Client: The target is a winged helix-turn-helix transcriptional regulator from Streptomyces.

Its sequence: MIGRRWTGSVVQAAGQGARRFSEYRAMIEGISDRLLSQRLKELEAAGLIDRAVVPSTPVQILYQLTPDGQALVDALLPLAQWSQRRSGYRGGSRLPAA

The starting antibody Fv: VH: QVQLQESGPGLVKPSETLSLTCTVSGFSISGKQQHWVRQAPGKGLEWLGVIGKYITIEYNTPFTSRLTISVDTSKNQFSLKLSSVTAADTAVYYCARGFGQASNHWGQGTLVTVSS VL: EIVLTQSPDFQSVTPKEKVTITCRASQSVRYYLHWYQQKPDQSPKLLIKHVSILQSGIPSRFSGSGSGTDFTLTINSLEAEDAATYYCQQNYIYPFTFGQGTKLEIK

The predicted pose of the binder on its target:
């Protein structure tokens, strides 16, 4: 599941605070609306994202991490940080000084 | 080490605009969201709104006509403007992040008094 | 809007006793309920997220339970340093809301 195309990006966007469909779309460059909708449904079925419908004017539809989804994000954070450091790591001249 | 620091005038006259800045250090605010919360003296916490680079701005219902929240990623800053203030807007104002998210950080808060 | 109602508003408590604070939501927030501690002249501090997940650095005497509309924060053996005001907060739907607070004092 997590290794599917775009699934990691959707989980990451949720971890960064995306809730509305348009927010996910804005955070995930290149994803189609159809594919984003499909990934959100898959993550909801897996218990990692909840869909809430708020009967307001206008109606709010929110997609947010469940406790399990948040635990996944928390578990992936050290790996993402390690990966970011390695891609930017310059044991010589490859990493510019800040 | 994430740090949030509110700044702005401590005294604002009635009917004027309260203007605050939250400066963030220790990380980039790009891709992050920020909340504003206030607390009147001796009272409870009141959520005002949220903003982020790709986040639709949300305001608490009573403030939709008076509150503007903005972000300047180049300065790593969030801003709040509350127009037409009255004594009821006297409060400690906090910037905060991580409302139920992976991390939770609050600024130290800044007291704003609305008085003649 | 979801209204969170805490009980009690105020409690004076003997050290080492068990303290229970309740939070009732006007509609289900499922498990999107969090607990904060605020000491005088300090910023709020997150104790528990998602009902029962104790945050790093928070003593194990704190625990949370509940779901849907009824939630409880428990302090199993009160310490003097626990004198503070406690807030529940929901982030299920906008606007996010806090309970009115429960002030704990030490006898």
């Amino acid at each position: 599941m997590i290794g599917r195309r775009w699934t990691g990006s959707v989980v990451q966007a949720a971890g960064q605070g995306a809730r509305r469909f348009s927010e996910y779309r804005a955070m995930i460059e290149g994803i189609s609306d159809r594919l984003l909708s499909q990934r959100l449904k898959e993550l909801e079925a897996a218990g990692l994202i909840d869909r809430a419908v708020v009967p307001s004017t206008p109606v709010q539809i929110l997609y947010q991490l469940t406790p399990d989804g948040q635990a996944l994000v928390d578990a992936l954070l050290p790996l993402a940080q390690w990966s970011q450091r390695r891609s930017g790591y310059r044991g010589g001249s490859r990493l510019p000084a800040a | 080490q994430v740090q949030l620091q509110e700044s702005g005038p401590g005294l604002v006259k009635p009917s004027e605009t309260l203007s605050l800045t939250c400066t963030v250090s220790g990380f980039s605010i790009s891709g992050k969201q920020q909340h504003w919360v206030r607390q009147a003296p001796g009272k409870g916490l009141e959520w005002l709104g949220v903003i982020g680079k790709y986040i639709t701005i949300e305001y608490n219902t009573p403030f939709t006509s008076r509150l503007t929240i903005s972000v300047d990623t180049s300065k790593n800053q969030f801003s709040l403007k509350l127009s037409s203030v009255t004594a009821a807007d006297t409060a400690v104002y906090y910037c905060a992040r991580g409302f139920g998210q992976a991390s939770n950080h609050w600024g130290q808060g800044t007291l704003v008094t609305v008085s003649s | 809007e979801i209204v969170l109602t805490q009980s009690p508003d105020f409690q004076s408590v003997t050290p080492k006793e068990k303290v229970t604070i309740t939070c009732r939501a006007s509609q289900s927030v499922r498990y999107y309920l969090h607990w904060y501690q605020q000491k005088p002249d300090q910023s709020p501090k997150l104790l528990i997220k998602h009902v029962s997940i104790l945050q790093s650095g928070i003593p194990s005497r704190f625990s949370g339970s509940g779901s849907g509309t009824d939630f409880t924060l428990t302090i199993n053996s009160l310490e003097a340093e626990d004198a503070a005001t406690y807030y529940c907060q929901q982030n299920y739907i906008y606007p996010f809301t806090f309970g009115q607070g429960t002030k704990l004092e030490i006898k």

Consultant: Every structure and every effect on binding here is a computed prediction, not a measurement.

Client: I number each chain sequentially, marking heavy-chain residues HC and light-chain residues LC; unmarked residues are the target's. The first round takes HC tyrosine 54 to lysine. What happens?

Consultant: The tyrosine rests against the target's Ala26 and Met27. The mutant is predicted to bind worse. Lysine finds no lasting partner, and although its neighbours pick up contacts, HC Ile55 leaves Met27 and HC Thr56 loses its backbone hydrogen bond to Glu23. That nonpolar patch probably suits a ring better than a charge. The starting design remains the parent, the best so far, on which the next mutation is made.

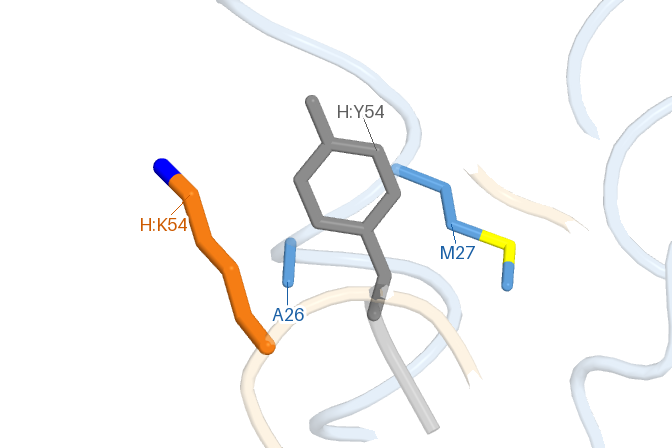
HC tyrosine 54 to lysine near Ala26 and Met27, with the old side chain gray, the new one orange and target residues blue. Only one of the repeated predictions is pictured each time, with dashes for its possible hydrogen bonds; only those that persist from model to model count as bonds in the text.

Client: What about HC glycine 31 to arginine?

Consultant: The glycine only grazes Gln16. The mutation is predicted to be harmless but no improvement, so the parent stays. Arginine hydrogen-bonds to the backbone of Met27, a gain perhaps offset by the cost of pinning down a long, flexible side chain.

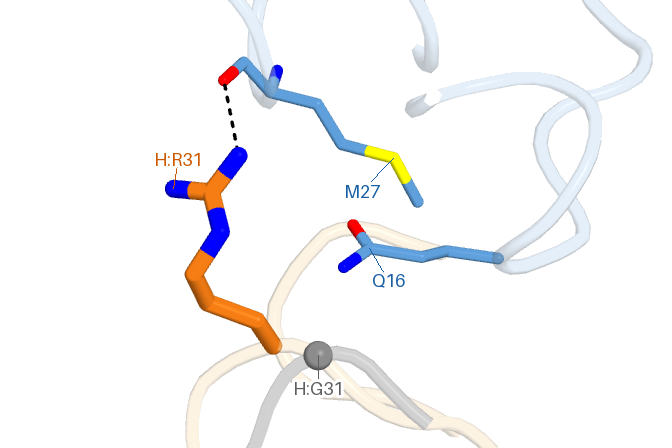
HC glycine 31 to arginine, with Gln16 and Met27.

Client: And HC lysine 32 to tyrosine?

Consultant: The lysine has no consistent contact with the target. With tyrosine the design is predicted to bind better, and it becomes the parent. The ring merely brushes Gln16, so the contacts do little to explain the gain.

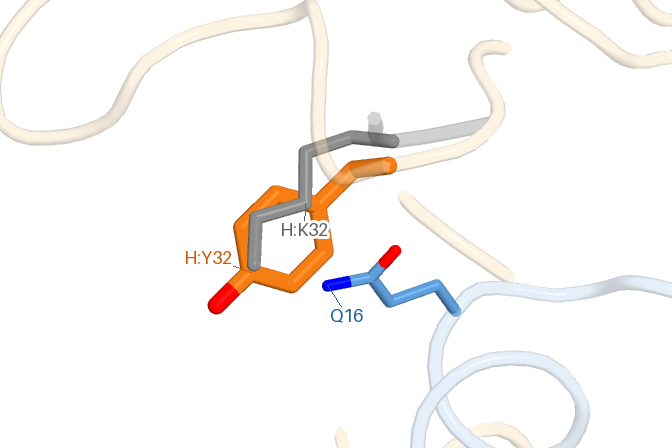
HC lysine 32 to tyrosine, beside Gln16.

Client: How does HC tyrosine 54 to aspartate fare?

Consultant: The ring still lies on Ala26 and Met27 in this parent. Replacing it is predicted to be harmful, so tyrosine stays. Aspartate holds nothing steadily, the binder shifts on the target, and the backbone bond from HC Thr56 to Glu23 goes again. With both charges doing worse, the likely common cause is the loss of nonpolar packing.

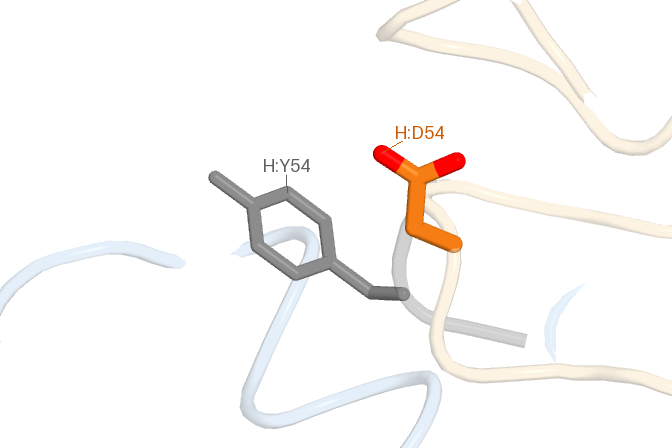
HC tyrosine 54 to aspartate, with the old binder overlaid on the new pose.

Client: What does HC glutamine 101 to threonine do?

Consultant: This glutamine, in the third heavy-chain binding loop, lightly touches Leu65 and Gln70. Predicted binding is about the same, and the parent is kept. Threonine settles against Gln70, which suggests that a small neutral residue serves about as well here.

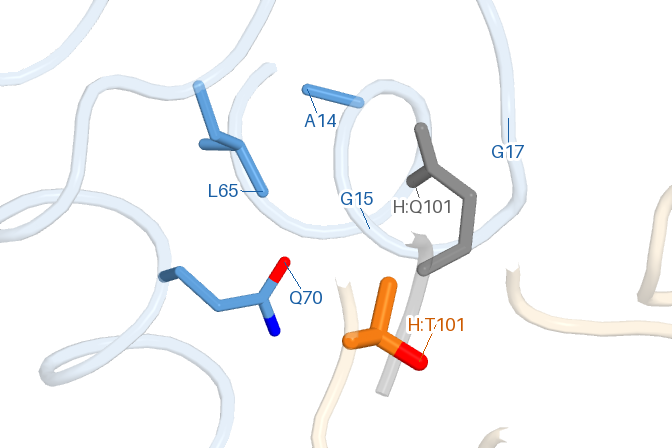
HC glutamine 101 to threonine, among Ala14, Gly15, Gly17, Leu65 and Gln70.

Client: And HC glutamine 101 to arginine?

Consultant: The same light contacts with Leu65 and Gln70 are at stake. This mutant is predicted to bind far worse and is dropped. It has no reliable placement on the target, so its contacts cannot be read. Since threonine is tolerated, my guess is that the site cannot accommodate arginine's bulk or charge.

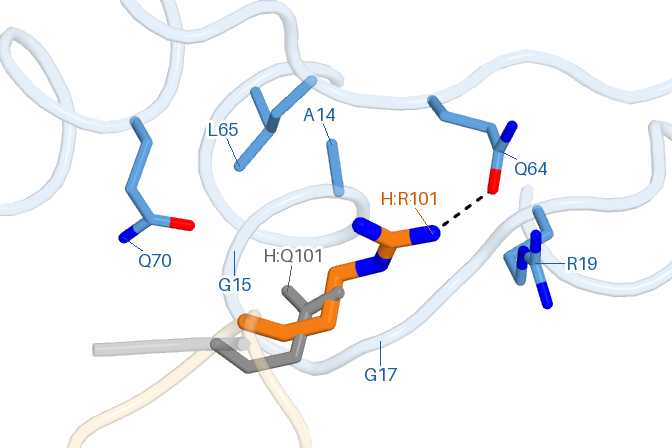
HC glutamine 101 to arginine, with Gly15, Gly17, Arg19, Gln64, Leu65 and Gln70.

Client: The next round changes LC tyrosine 94 to lysine. What follows?

Consultant: The tyrosine lies against Arg19. The mutation is predicted to be harmful and is not kept. Lysine puts a positive charge beside that arginine, and backbone hydrogen bonds from LC Asn91 to Arg19 and from LC Tyr92 to Gln64 disappear. Aromatic rings pair well with arginine, so a favorable contact has probably given way to repulsion.

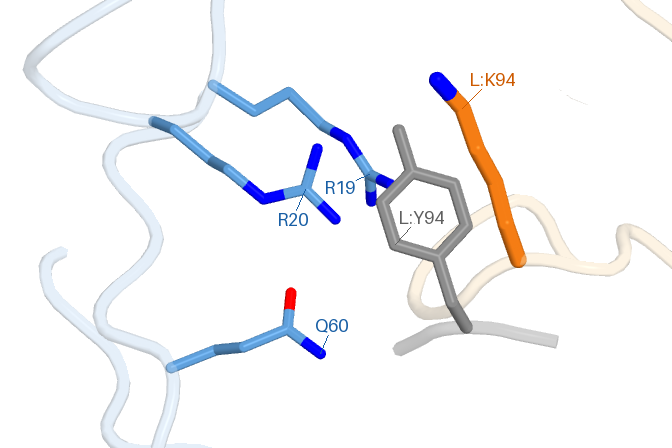
LC tyrosine 94 to lysine, near Arg19, Arg20 and Gln60.

Client: How about HC glutamine 33 to asparagine?

Consultant: Glutamine sits against Gly17. The asparagine version is predicted to bind worse, so the parent stands. It carries the same amide on a chain one carbon shorter and only skims Gln16 and Gly17. Reach seems to matter at this target loop.

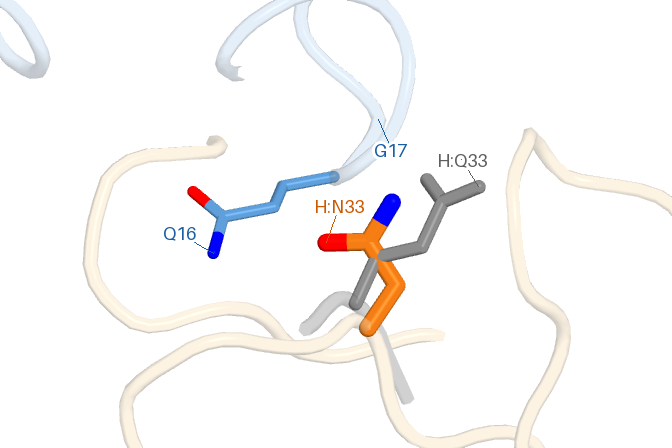
HC glutamine 33 to asparagine, with Gln16 and Gly17.

Client: What happens with LC tyrosine 32 to asparagine?

Consultant: The tyrosine leans on Gln64 and hydrogen-bonds to Asp50 and the backbone of Leu65. Predicted binding hardly changes, and the parent is retained. Asparagine makes only glancing contact with Gln64 and Leu65, and LC Tyr31 also loses its bond to Asp50. The contacts do not explain why these losses cost so little.

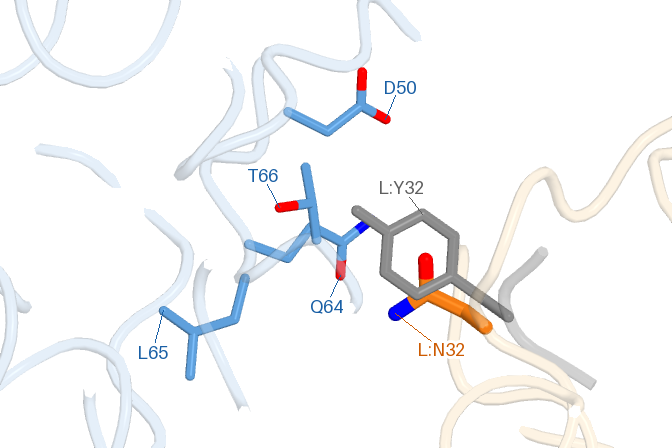
LC tyrosine 32 to asparagine, with Asp50, Gln64, Leu65 and Thr66.

Client: And next door, LC tyrosine 31 to lysine?

Consultant: That tyrosine hydrogen-bonds to Asp50 and covers Thr66 and Pro67. The swap is predicted to be harmless, without a gain that would carry it forward. Lysine keeps only the Pro67 contact. A loose attraction to Asp50 might compensate, though no salt bridge appears.

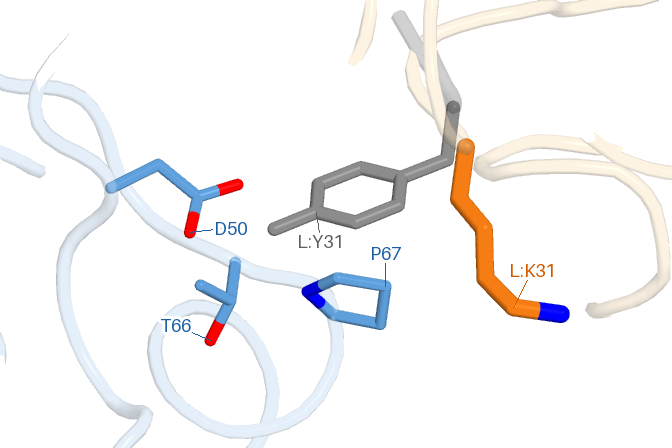
LC tyrosine 31 to lysine, with Asp50, Thr66 and Pro67.

Client: What about LC tyrosine 31 to isoleucine?

Consultant: Again the parent's tyrosine touches Asp50, Thr66 and Pro67. This design is predicted to bind worse and is set aside. Like lysine, isoleucine retains only Pro67, so contacts alone do not separate them. Possibly a short, branched side chain offers neither a ring's breadth nor a compensating charge.

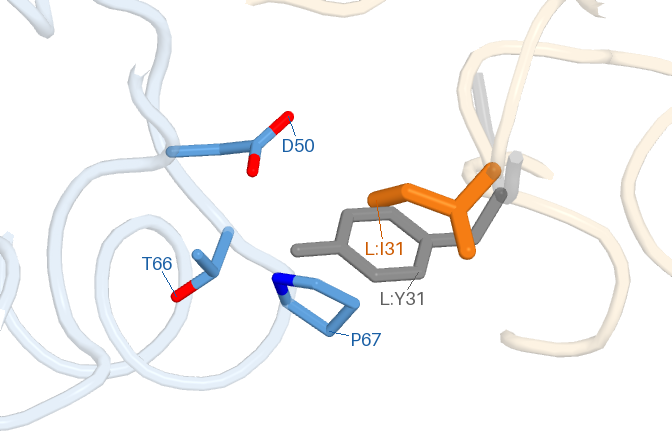
LC tyrosine 31 to isoleucine, beside Asp50, Thr66 and Pro67.

Client: And LC tyrosine 31 to phenylalanine?

Consultant: This removes just the hydroxyl from the residue that bonds to Asp50 and lies over Thr66 and Pro67. It is predicted to be helpful and enters the parent. Phenylalanine loses the hydrogen bond but packs against Asp50, Thr66 and Pro67. The series suggests that the ring's flat surface is useful, while the hydroxyl may not repay the cost of shedding its water.

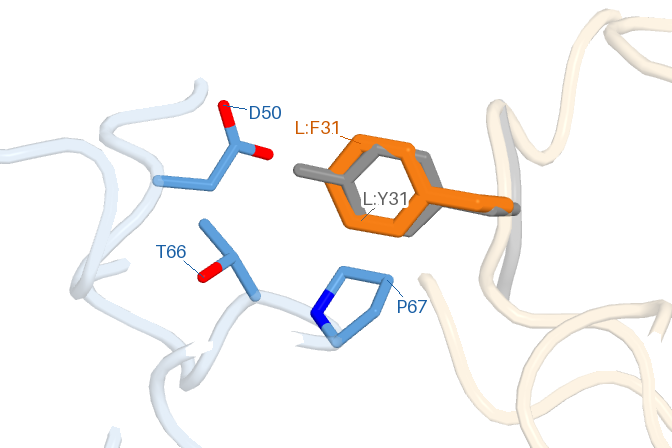
LC tyrosine 31 to phenylalanine, near Asp50, Thr66 and Pro67.

Client: This round pairs HC glycine 52 to arginine with HC alanine 102 to isoleucine. How do they do?

Consultant: Neither original residue engages the target steadily. The double mutant is predicted to bind better and becomes the parent. The arginine lies against Gly17 and hydrogen-bonds to its backbone, while the isoleucine makes no lasting target contact. Nearby, HC Ile55 gains packing with Glu23, HC Glu58 comes close to the like charge of Glu23, HC Tyr54 leaves Ala26, and HC Thr56 loses its backbone bond to Glu23. The arginine's contacts could explain the gain, but the isoleucine might shape its own loop, and neither is tried alone.

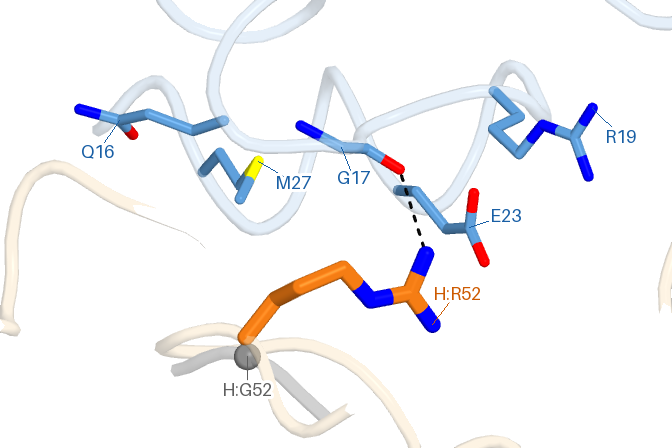
HC glycine 52 to arginine, with Gln16, Gly17, Arg19, Glu23 and Met27.

Client: What comes of LC arginine 30 to tyrosine?

Consultant: The arginine forms a salt bridge with Asp50 and rests on Ala52. The mutant is predicted to bind far worse, so arginine stays. Tyrosine finds no stable contact, LC Phe31 loses its packing with Asp50, and LC Tyr32 loses its hydrogen bond there. HC Phe99 also gives up a backbone bond to Gln70, and new heavy-chain contacts with Gln16 and Gly17 do not make up the difference. The salt bridge probably anchors this light-chain loop.

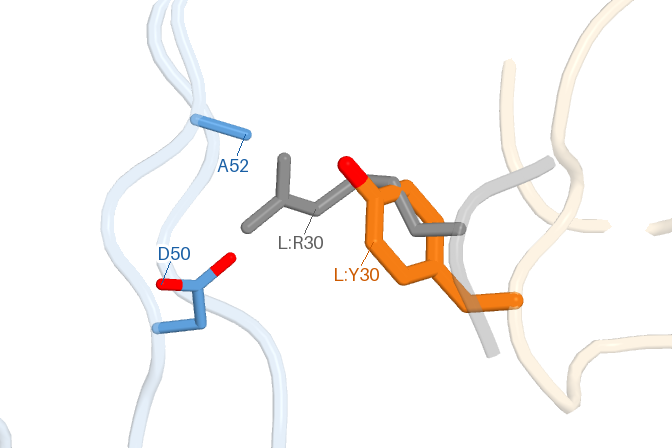
LC arginine 30 to tyrosine, with Asp50 and Ala52.

Client: How does HC glutamine 33 to threonine turn out?

Consultant: In this parent, glutamine hydrogen-bonds to the backbone of Gly15 and lies along Gln16 and Gly17. The change is predicted to be harmful and is discarded. Threonine scarcely reaches those two residues, and HC Arg52 moves from Gly17 to Gln16. As with asparagine, the side chain is probably too short.

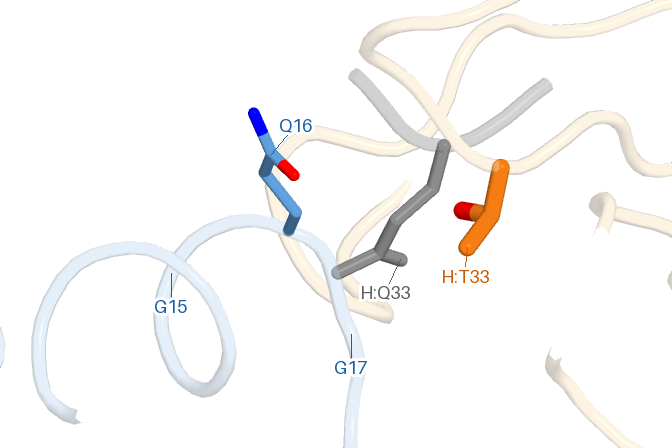
HC glutamine 33 to threonine, with Gly15, Gln16 and Gly17.

Client: And LC asparagine 91 to glutamate?

Consultant: The asparagine bonds to Arg19 through its backbone. Binding is predicted to be essentially unchanged, so the parent stays. Glutamate only brushes Arg19 and Gln64 and forms no salt bridge. Opposite charges presumably need suitable geometry to bring a gain.

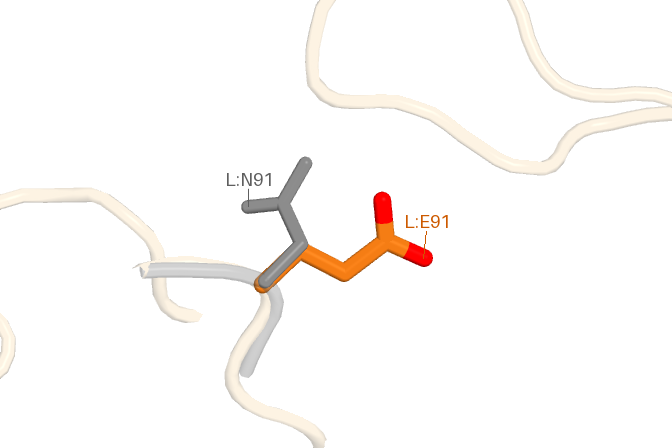
A close-up of LC asparagine 91 to glutamate.

Client: Which design comes out best overall?

Consultant: The one carrying HC lysine 32 to tyrosine, LC tyrosine 31 to phenylalanine, HC glycine 52 to arginine and HC alanine 102 to isoleucine. It is predicted to bind far better than the start, with a confidently modelled interface.

Its sequence: VH: QVQLQESGPGLVKPSETLSLTCTVSGFSISGYQQHWVRQAPGKGLEWLGVIRKYITIEYNTPFTSRLTISVDTSKNQFSLKLSSVTAADTAVYYCARGFGQISNHWGQGTLVTVSS VL: EIVLTQSPDFQSVTPKEKVTITCRASQSVRFYLHWYQQKPDQSPKLLIKHVSILQSGIPSRFSGSGSGTDFTLTINSLEAEDAATYYCQQNYIYPFTFGQGTKLEIK

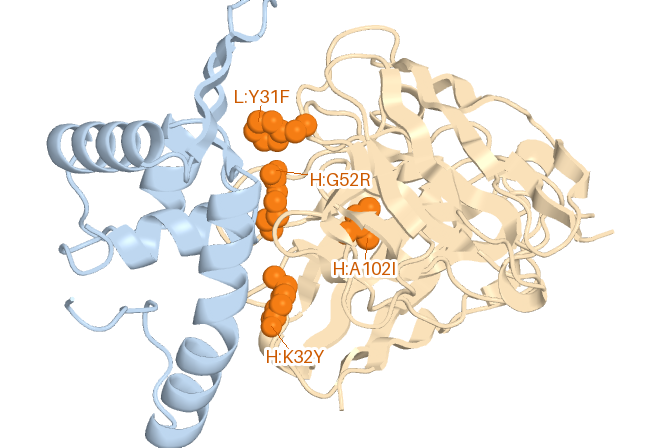
The whole final complex, target pale blue and binder pale orange, with side chains that differ from the start as orange spheres.

Client: So what does this target want from a binder?

Consultant: Around Asp50, the predictions favor a positive charge at LC Arg30, beside a plain aromatic ring at LC Phe31 that also covers Thr66 and Pro67. They favor rings at LC Tyr94, against Arg19, and at HC Tyr54, against Met27. The stretch from Gly15 to Gly17 suits a long polar side chain at HC Gln33, and HC Arg52 reaches it too, though it is favored only as a pair with HC Ile102. Tyrosine is preferred to lysine at HC position 32, where in the final model it meets Leu77 and hydrogen-bonds to Gln81.

That model also has HC Phe99 against Gly15, Gln16, Val73 and Leu77, and salt bridges from HC Glu58 to Arg20 and from LC Lys49 to Asp74, but no round tests those positions.

The predictions argue against giving up the Asp50 salt bridge, placing lysine beside Arg19, putting either charge at HC position 54, shortening HC Gln33 or using isoleucine at LC position 31. At HC position 101, they favor a neutral glutamine or threonine far above arginine.